# Fitting an antibody to a sulfur carrier protein

How can one binding surface suit aromatic rings, charged arginines and a glycine-tipped tail all at once? That is the chemical problem posed by this site on the molybdopterin synthase sulfur carrier subunit from Paracoccaceae. Every structure and binding effect here is computed, and none is measured.

Target sequence: MVEINLWSGLRRLAGDQVVIPVTGSTVRAILDALVAAHPALAPVIKAGVSVSVNGEIVTDLNAPVAETDEVYLIQRIKGG

Starting antibody Fv: VH: QVQLQESGPGLVEPSGTLSLTCAVSGGSISSDSGWTWVRQTPGTGLEWIGEIHLKVGTFYNPSLKSRVTISVDKSKNQFSLKLSSVIAADTAAYYCARHDFYDGGFDYWGQGTLVTVSS VL: DIQMTQSPSSLSASVGDRVSITCRASQNIDGIVNWYQQKPGKAPKLLINADGNLASGVPSRVSGSGSGTDFTLTISSLQSEDFATYYCQQGYVIPLTFGQGTKVEIK

The two are predicted to dock like this:
């Protein structure tokens, strides 16, 4: 499973969990799995979170993700 | 105890590049923390410039976009700020700080350094 | 950007007084607010993080409260060392933003 690390504000939408294991092999798949496990994250993710994979921000939802990858989810202002 | 110390020139010419370094002691730059630059201009409040986190990425305030670069020198346990094409409004006290990614606060700060952009 | 608006801009109070400083966010920040104290010529110092924890060395007379968009820093019995400027800061979304500050003057 891929471990997703949450920015402090996001963890409050996921039962105060800091790291959430999900199944998936693409950025899209792991975000879909995350929302399925924690529906309260859906509006924030739809509003445009940033996804970091191994220290790089990834914008391509079809980008591959391995189980050993370090994945972080961060909130940023989409229009700012 | 983690300690942070800014260094760099206190005067920069207009259109030049502001360049500062933050030395980290009592802890590792490679720790699971964000390394942040904040400035405070006379008569205005605090402004977050940006942050580098080695496992997460580098983030900049959109108001300073394209002019700012933050980087890490792991061998010296330091991180740095470069701000290009400076103007008088960039005159400020510049602080480096540690950002606890999970707590959301800036728990350690440098003493600050005043940088003046000459008119 | 999330704007953080503090009030009052300044206040004067006597030692022993209870003082409160408010901070309003321009949108819901889910309680993710940090508070800092700054004395002249010094860097800001973290007082209370978003989880409500006092930073090391901060006395228990300092407390934080609030939710949604409205947050309050309270000093229950003002002391001479509390003369300073206080800032709130949202840690909810990047870019991180600070309030404009509240100056506390002790009479």
């Amino acid at each position: 499973m891929v471990e997703i690390n949450l920015w402090s504000g996001l963890r409050r939408l996921a039962g105060d969990q800091v790291v959430i294991p999900v199944t998936g092999s693409t950025v899209r798949a792991i975000l879909d799995a995350l929302v399925a496990a924690h529906p309260a994250l859906a509006p924030v993710i739809k509003a445009g979170v940033s996804v970091s994979v191994n220290g790089e921000i990834v914008t391509d939802l079809n980008a591959p993700v391995a189980e050993t990858d370090e994945v972080y989810l961060i909130q940023r202002i989409k229009g700012g | 105890q983690v300690q942070l110390q800014e260094s760099g020139p206190g005067l920069v010419e207009p259109s030049g590049t502001l360049s500062l370094t933050c030395a980290v002691s009592g802890g590792s730059i490679s720790s699971d923390s964000g390394w942040t630059w904040v400035r405070q201009t006379p008569g205005t409040g605090l402004e977050w410039i940006g942050e580098i986190h080695l496992k997460v990425g580098t983030f900049y305030n959109p108001s300073l976009k394209s002019r700012v670069t933050i980087s890490v020198d792991k061998s010296k346990n330091q991180f740095s700020l470069k701000l290009s094409s400076v103007i008088a409004a960039d005159t400020a006290a510049y602080y480096c700080a540690r950002h606890d990614f999970y707590d959301g606060g800036f728990d350690y700060w440098g003493q600050g350094t005043l940088v003046t952009v000459s008119s | 950007d999330i704007q953080m608006t503090q009030s009052p801009s300044s206040l004067s109070a006597s030692v022993g007084d209870r003082v409160s400083i408010t901070c309003r966010a321009s949108q819901n920040i889910d309680g993710i607010v940090n508070w800092y104290q700054q004395k002249p010529g010094k860097a800001p110092k973290l007082l209370i993080n978003a989880d409500g924890n006092l930073a090391s060395g901060v006395p228990s007379r300092v407390s934080g409260s609030g939710s949604g968009t409205d947050f309050t820093l309270t000093i229950s019995s003002l002391q001479s060392e509390d003369f300073a400027t206080y800032y709130c800061q949202q840690g909810y979304v990047i870019p991180l933003t600070f309030g404009q500050g509240t100056k506390v003057e002790i009479k």

Numbering runs sequentially along each chain, not by an antibody scheme. Binder residues are marked VH or VL, and unmarked residues belong to the target. Each variant is made from, and compared with, the template, meaning the best design so far.

## The heavy-chain loops

Problem: Does mutating VH Phe101 to Glu, in CDR-H3, gain or lose affinity for the target?

Solution: It loses predicted affinity. The phenyl ring rests against Leu6, Trp7 and Tyr72, whereas the Glu variant cannot be placed reliably on the target. A carboxylate is costly to strip of water and probably suits this largely nonpolar patch poorly.

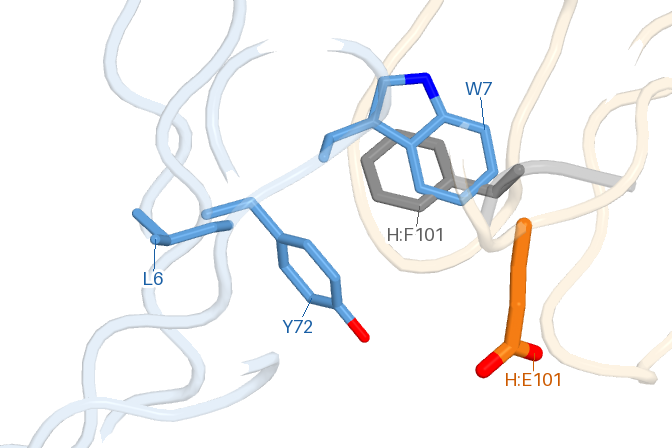
VH Phe101 to Glu beside Leu6, Trp7 and Tyr72, with the old side chain gray, the new one orange and target residues blue. Throughout, dashed lines are the polar contacts of just the one model drawn; the text counts only contacts that most of the models share.

Problem: Suppose we mutate VH Tyr102 to Arg in CDR-H3 and VL Ala50 to Leu in CDR-L2. Is that an upgrade?

Solution: No, a predicted downgrade. In the template, VH Tyr102 lies against Val18, and the backbone of VL Ala50 hydrogen-bonds to Arg12. The variant's binding arrangement is uncertain, and neither mutation can be blamed separately.

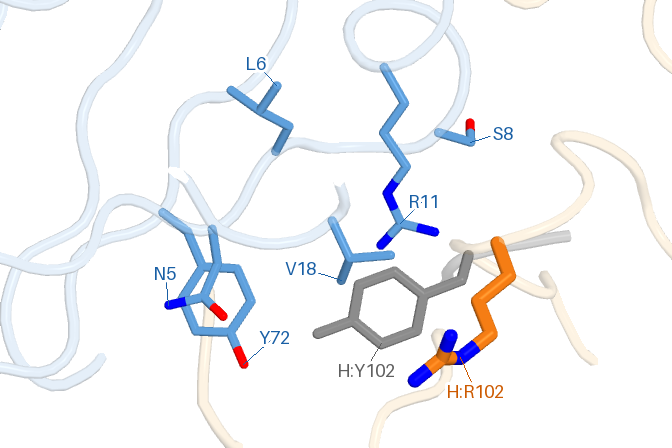
VH Tyr102 to Arg, with Asn5, Leu6, Val18 and nearby target residues.

Problem: Does mutating VH Phe59 to Gly, in CDR-H2, improve complementarity with the target?

Solution: No, predicted binding worsens greatly. The ring covers Ile57 and Ile74, and without it no trustworthy complex emerges. Glycine offers these hydrophobic residues no side chain and may also loosen the binder's backbone. The starting design remains the template.

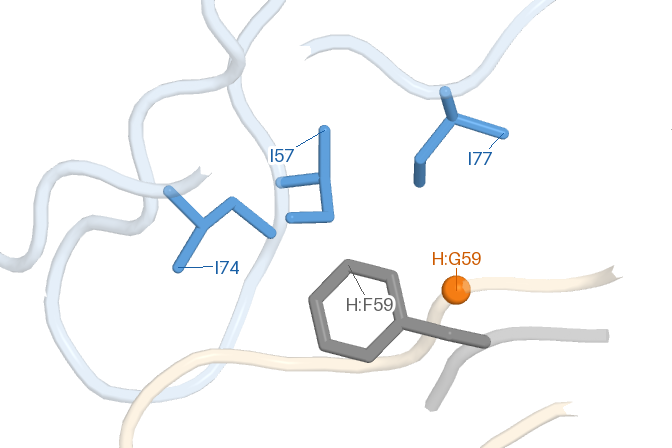
VH Phe59 to Gly, with Ile57, Ile74 and Ile77.

## The target's N-terminal segment

Problem: True or false: mutating VL Ile32 to Glu, in CDR-L1, strengthens binding.

Solution: True, predicted binding improves greatly. Isoleucine makes only nonpolar contact with Gly9 and Arg12. Glutamate stays against Gly9 and forms salt bridges with Arg11 and Arg12, a charge match that likely explains the gain. Elsewhere, VH Pro62 reaches Gly79 and the VL Tyr92 backbone hydrogen-bonds to Gln75. This variant becomes the template.

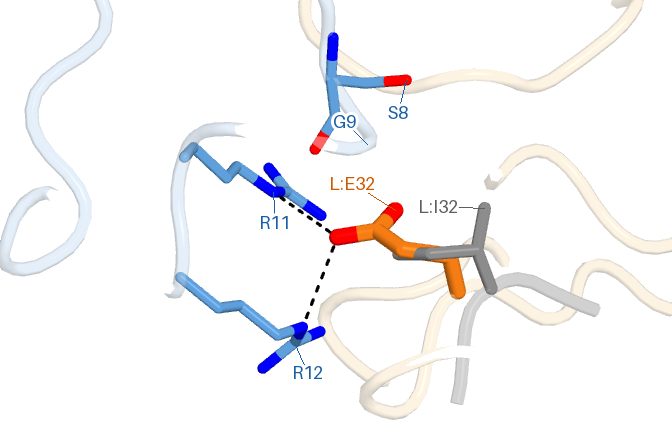
VL Ile32 to Glu, with Gly9, Arg11 and Arg12.

Problem: Is mutating VH Asp103 to Arg, in CDR-H3, neutral for binding?

Solution: No, it is predicted to be beneficial. Aspartate only grazes Ser8 and Arg11, and arginine puts a like charge near Arg11, so the local contacts do not explain the gain.

The benefit may come from shifts elsewhere. VH His53 meets Tyr72, VH Phe59 trades Arg76 for Ile77, and VL Glu32 hydrogen-bonds to Ser8, although VH His99 leaves Trp7 and VH Pro62 leaves Gly79. The mutation is carried forward.

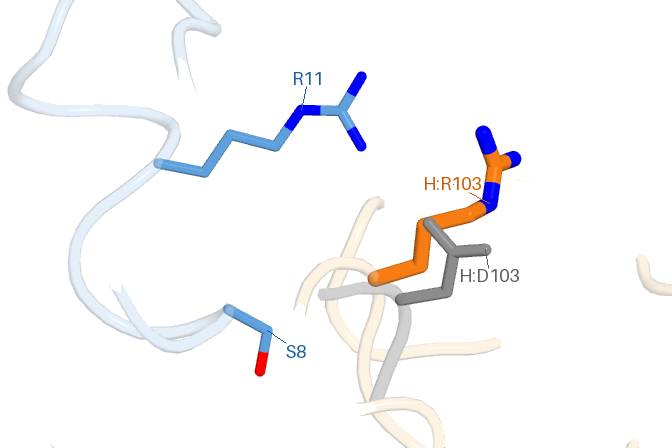
VH Asp103 to Arg, with Ser8 and Arg11.

Problem: Does mutating VH Tyr102 to His make a better or a worse binder?

Solution: A worse one, by prediction. In this template, tyrosine hydrogen-bonds to Asn5 and leans on Val18. Histidine touches both, but its hydrogen bond goes to the Leu6 backbone instead. The longer, uncharged tyrosine may fit this mixed surface better, which is also consistent with the earlier Arg variant.

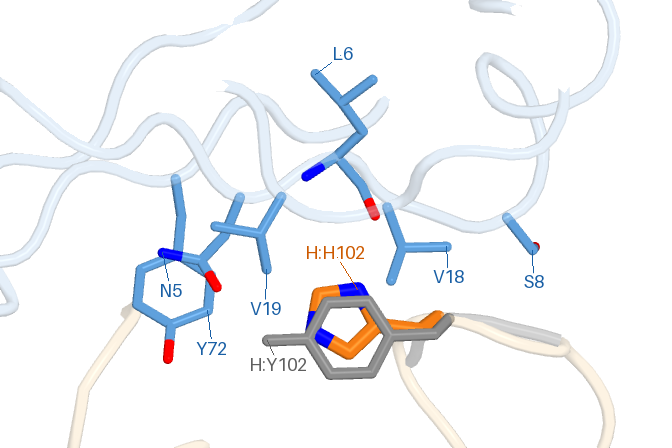
VH Tyr102 to His, with Asn5, Leu6, Val18 and Val19.

Problem: Take VL Asp51 to Tyr in CDR-L2 together with VL Gly91 to Ala in CDR-L3. Does affinity rise or fall?

Solution: Predicted affinity falls. VL Asp51 forms a salt bridge with Arg11, despite lying near the like-charged Asp16. Tyrosine gives that up for contact with Gly9 and Arg12 and a hydrogen bond to the Gly9 backbone. At VL position 91, the backbone keeps its hydrogen bond to Gln75 but loses the one to Trp7. The missing salt bridge is a plausible cost, but the two mutations are not tested apart.

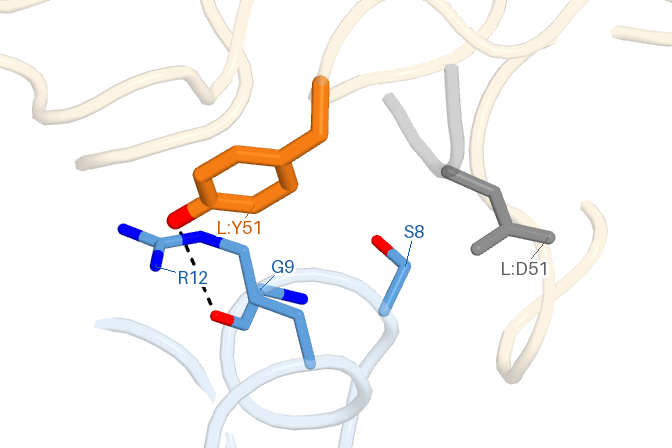
VL Asp51 to Tyr near Ser8, Gly9 and Arg12, with the old binder laid onto the new pose.

Problem: Would mutating VH Gly104 to Arg, in CDR-H3, be an upgrade?

Solution: No, a large predicted downgrade. Glycine hardly reaches Ser8. Arginine presses against it and hydrogen-bonds to its backbone, but also brings positive charge near Arg12. Meanwhile, VH Phe101 and VL Glu32 lose their hydrogen bonds to Ser8, and VH His53 leaves Tyr72. Since an arginine is accepted next door, crowding may matter here as well as repulsion.

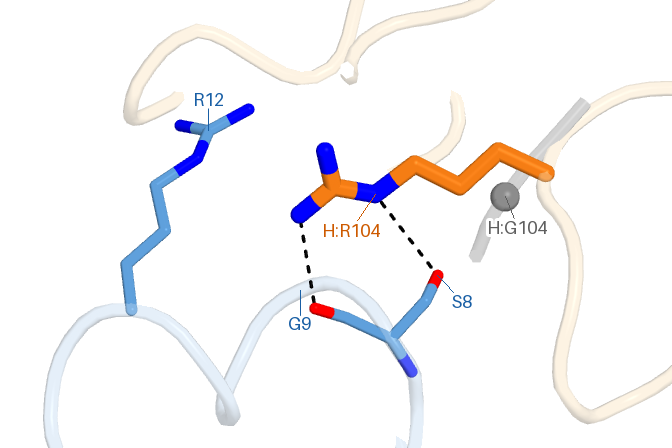
VH Gly104 to Arg, with Ser8, Gly9 and Arg12.

## The target's C-terminal tail

Problem: Does mutating VL Val93 to Ala, in CDR-L3, improve the fit to the target?

Solution: No, modelled binding worsens. Valine nestles against Arg76 and Lys78, while alanine only brushes Gln75 and Arg76. Arginine and lysine have hydrocarbon stems, and a lone methyl group probably covers too little of them. The VL Ala50 backbone also loses its hydrogen bond to Arg12.

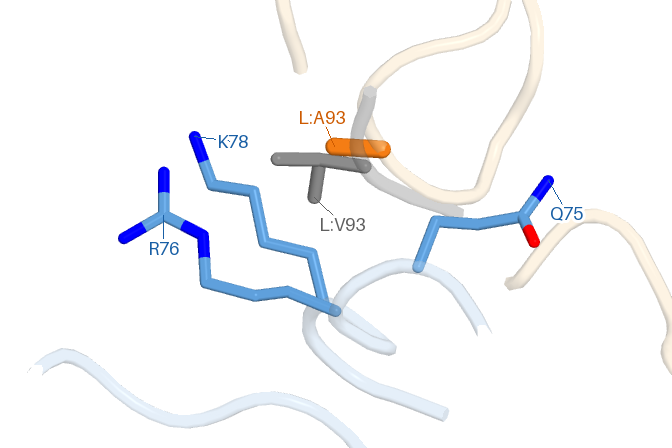
VL Val93 to Ala, with Gln75, Arg76 and Lys78.

Problem: True or false: mutating VL Val93 to Leu strengthens binding.

Solution: False; binding is predicted to weaken. Leucine retains Arg76 but not Lys78, and the VL Gly91 backbone loses its hydrogen bond to Trp7. With both a smaller and a larger residue falling short, valine's compact, beta-branched shape seems to matter.

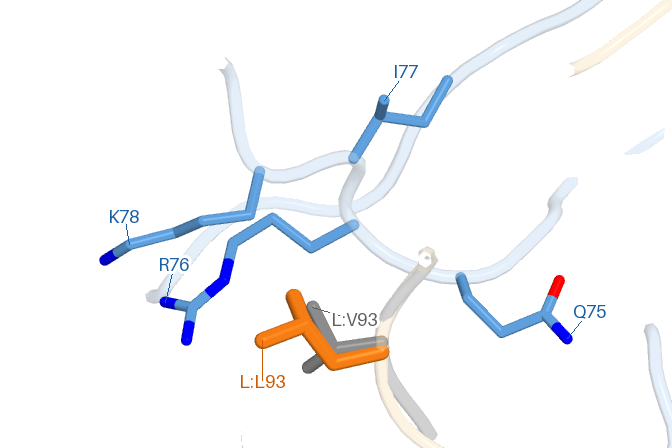
VL Val93 to Leu, with Gln75, Arg76, Ile77 and Lys78.

Problem: Is it neutral to combine VH His53 to Tyr, in CDR-H2, with VL Val93 to Ala?

Solution: No, the pair is predicted to be detrimental. VH His53 touches Tyr72, but its replacement finds no lasting partner, and VL Ala93 only skims Arg76. The neighbouring VL Gly91 and VL Ile94 also lose contacts with Gln75. The alanine is already unfavorable alone, so the tyrosine's own effect remains unclear.

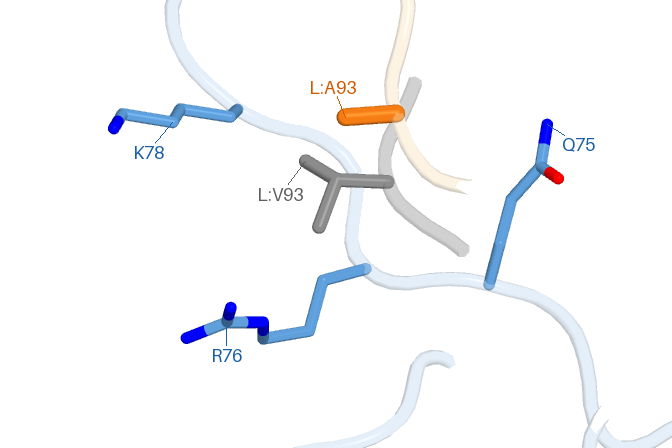
VL Val93 to Ala in the double variant, with Gln75, Arg76 and Lys78.

Problem: How would you judge VL Ile94 to Trp, in CDR-L3: a better binder or a worse one?

Solution: A worse binder in the prediction. Both residues sit against Gln75 and Ile77 and make backbone-to-backbone hydrogen bonds with Arg76 and Lys78. These unchanged contacts do not explain the loss, though the rigid indole adds bulk without finding a new partner.

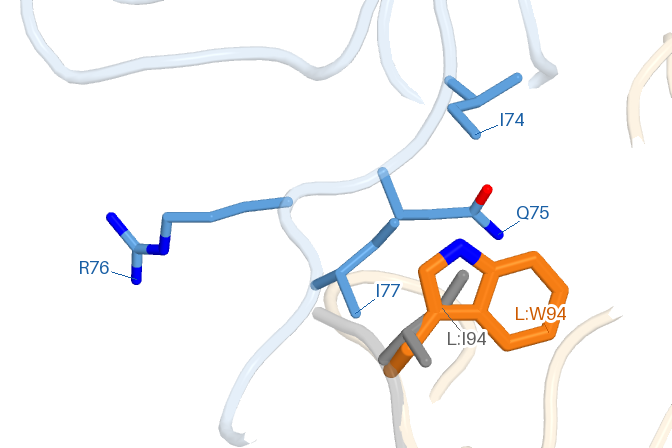
VL Ile94 to Trp, with Ile74, Gln75, Arg76 and Ile77.

Problem: Does pairing VH Gly105 to Tyr, in CDR-H3, with VL Ile94 to Met gain or lose affinity?

Solution: It gains a great deal of predicted affinity. VH position 105 has no persistent target contact before or after. At VL position 94, the side chain's partners change from Gln75 and Ile77 to Trp7, Ile74 and Arg76. Its backbone hydrogen bonds move from Arg76 and Lys78 to Gln75 and Ile77, a shift of one residue along the tail. VH His99 regains Trp7 and VH Phe59 returns to Arg76, while VH His53 leaves Tyr72.

Flexible methionine may settle where tryptophan cannot. However, the starting design has the same backbone pairing with isoleucine, and the new tyrosine could act indirectly, so neither mutation earns the credit alone. Both enter the template.

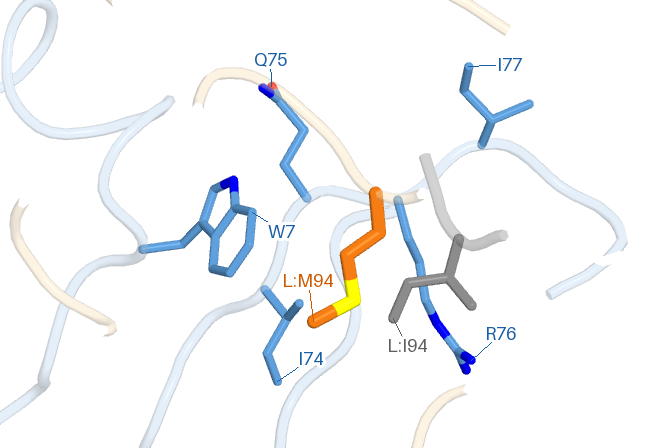
VL Ile94 to Met, with Trp7, Ile74, Gln75, Arg76 and Ile77.

## Around Tyr72 and Trp7

Problem: Suppose we mutate VH Lys55 to Thr, in CDR-H2, and VL Glu32 to Asp. Is that an upgrade?

Solution: No, a computed downgrade. VH Lys55 forms a salt bridge with Glu70, rests on Tyr72 and makes a backbone hydrogen bond with Gly55. Threonine engages only Tyr72, adding a hydrogen bond there. VL Asp32 hydrogen-bonds to Ser8 and the Gly9 backbone but loses the salt bridges to Arg11 and Arg12, probably because it is too short. Either loss of charge pairing could be responsible.

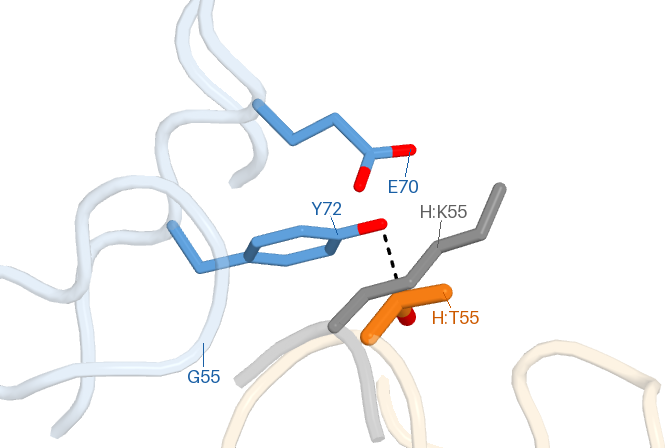
VH Lys55 to Thr, with Gly55, Glu70 and Tyr72.

Problem: Does mutating VH Phe101 to Val improve complementarity?

Solution: No, binding is expected to worsen. The ring now spans Asn5, Leu6, Trp7, Tyr72 and Ile74. Valine keeps the backbone hydrogen bond with Ser8, but its side chain reaches only Trp7. Other VH residues close in on Trp7, apparently without making up the difference. Together with the Glu variant, this suggests that the position needs size as well as hydrophobicity.

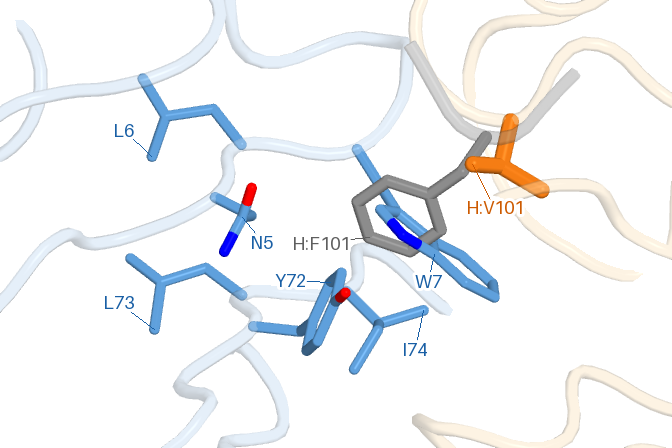
VH Phe101 to Val, with Asn5, Leu6, Trp7, Tyr72 and Ile74.

## The whole interface

The best design carries VL Ile32 to Glu, VH Asp103 to Arg, VH Gly105 to Tyr and VL Ile94 to Met. It is predicted to bind far better than the start, and its interface is modelled with confidence.

Final sequence: VH: QVQLQESGPGLVEPSGTLSLTCAVSGGSISSDSGWTWVRQTPGTGLEWIGEIHLKVGTFYNPSLKSRVTISVDKSKNQFSLKLSSVIAADTAAYYCARHDFYRGYFDYWGQGTLVTVSS VL: DIQMTQSPSSLSASVGDRVSITCRASQNIDGEVNWYQQKPGKAPKLLINADGNLASGVPSRVSGSGSGTDFTLTISSLQSEDFATYYCQQGYVMPLTFGQGTKVEIK

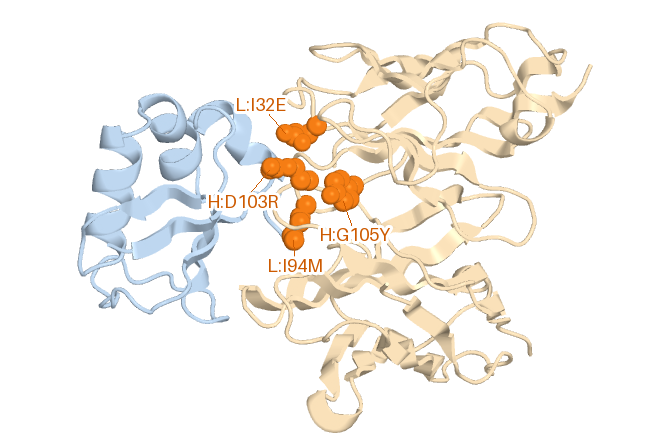
The final complex, with the target pale blue, the binder pale orange and side chains that differ from the start as orange spheres.

The predictions favor large aromatic side chains over the target's hydrophobic face: VH Phe101 at Leu6, Trp7 and Tyr72, VH Phe59 at Ile57 and Ile74, and VH Tyr102 at Asn5 and Val18. They favor acidic groups that can reach Arg11 and Arg12, above all VL Glu32, supported by VL Asp51. With less direct evidence, they also favor keeping VH Lys55 opposite Glu70.

Along the tail, the preferred arrangement is compact VL Val93 beside flexible VL Met94, whose backbone pairs with the target's. Methionine is supported only in company with VH Tyr105, and VH Arg103 is favored without a clear local reason.

On these predictions, avoid shrinking or charging the aromatic anchors, giving up the salt bridges, placing arginine at VH position 104, resizing VL Val93 or putting tryptophan at VL position 94.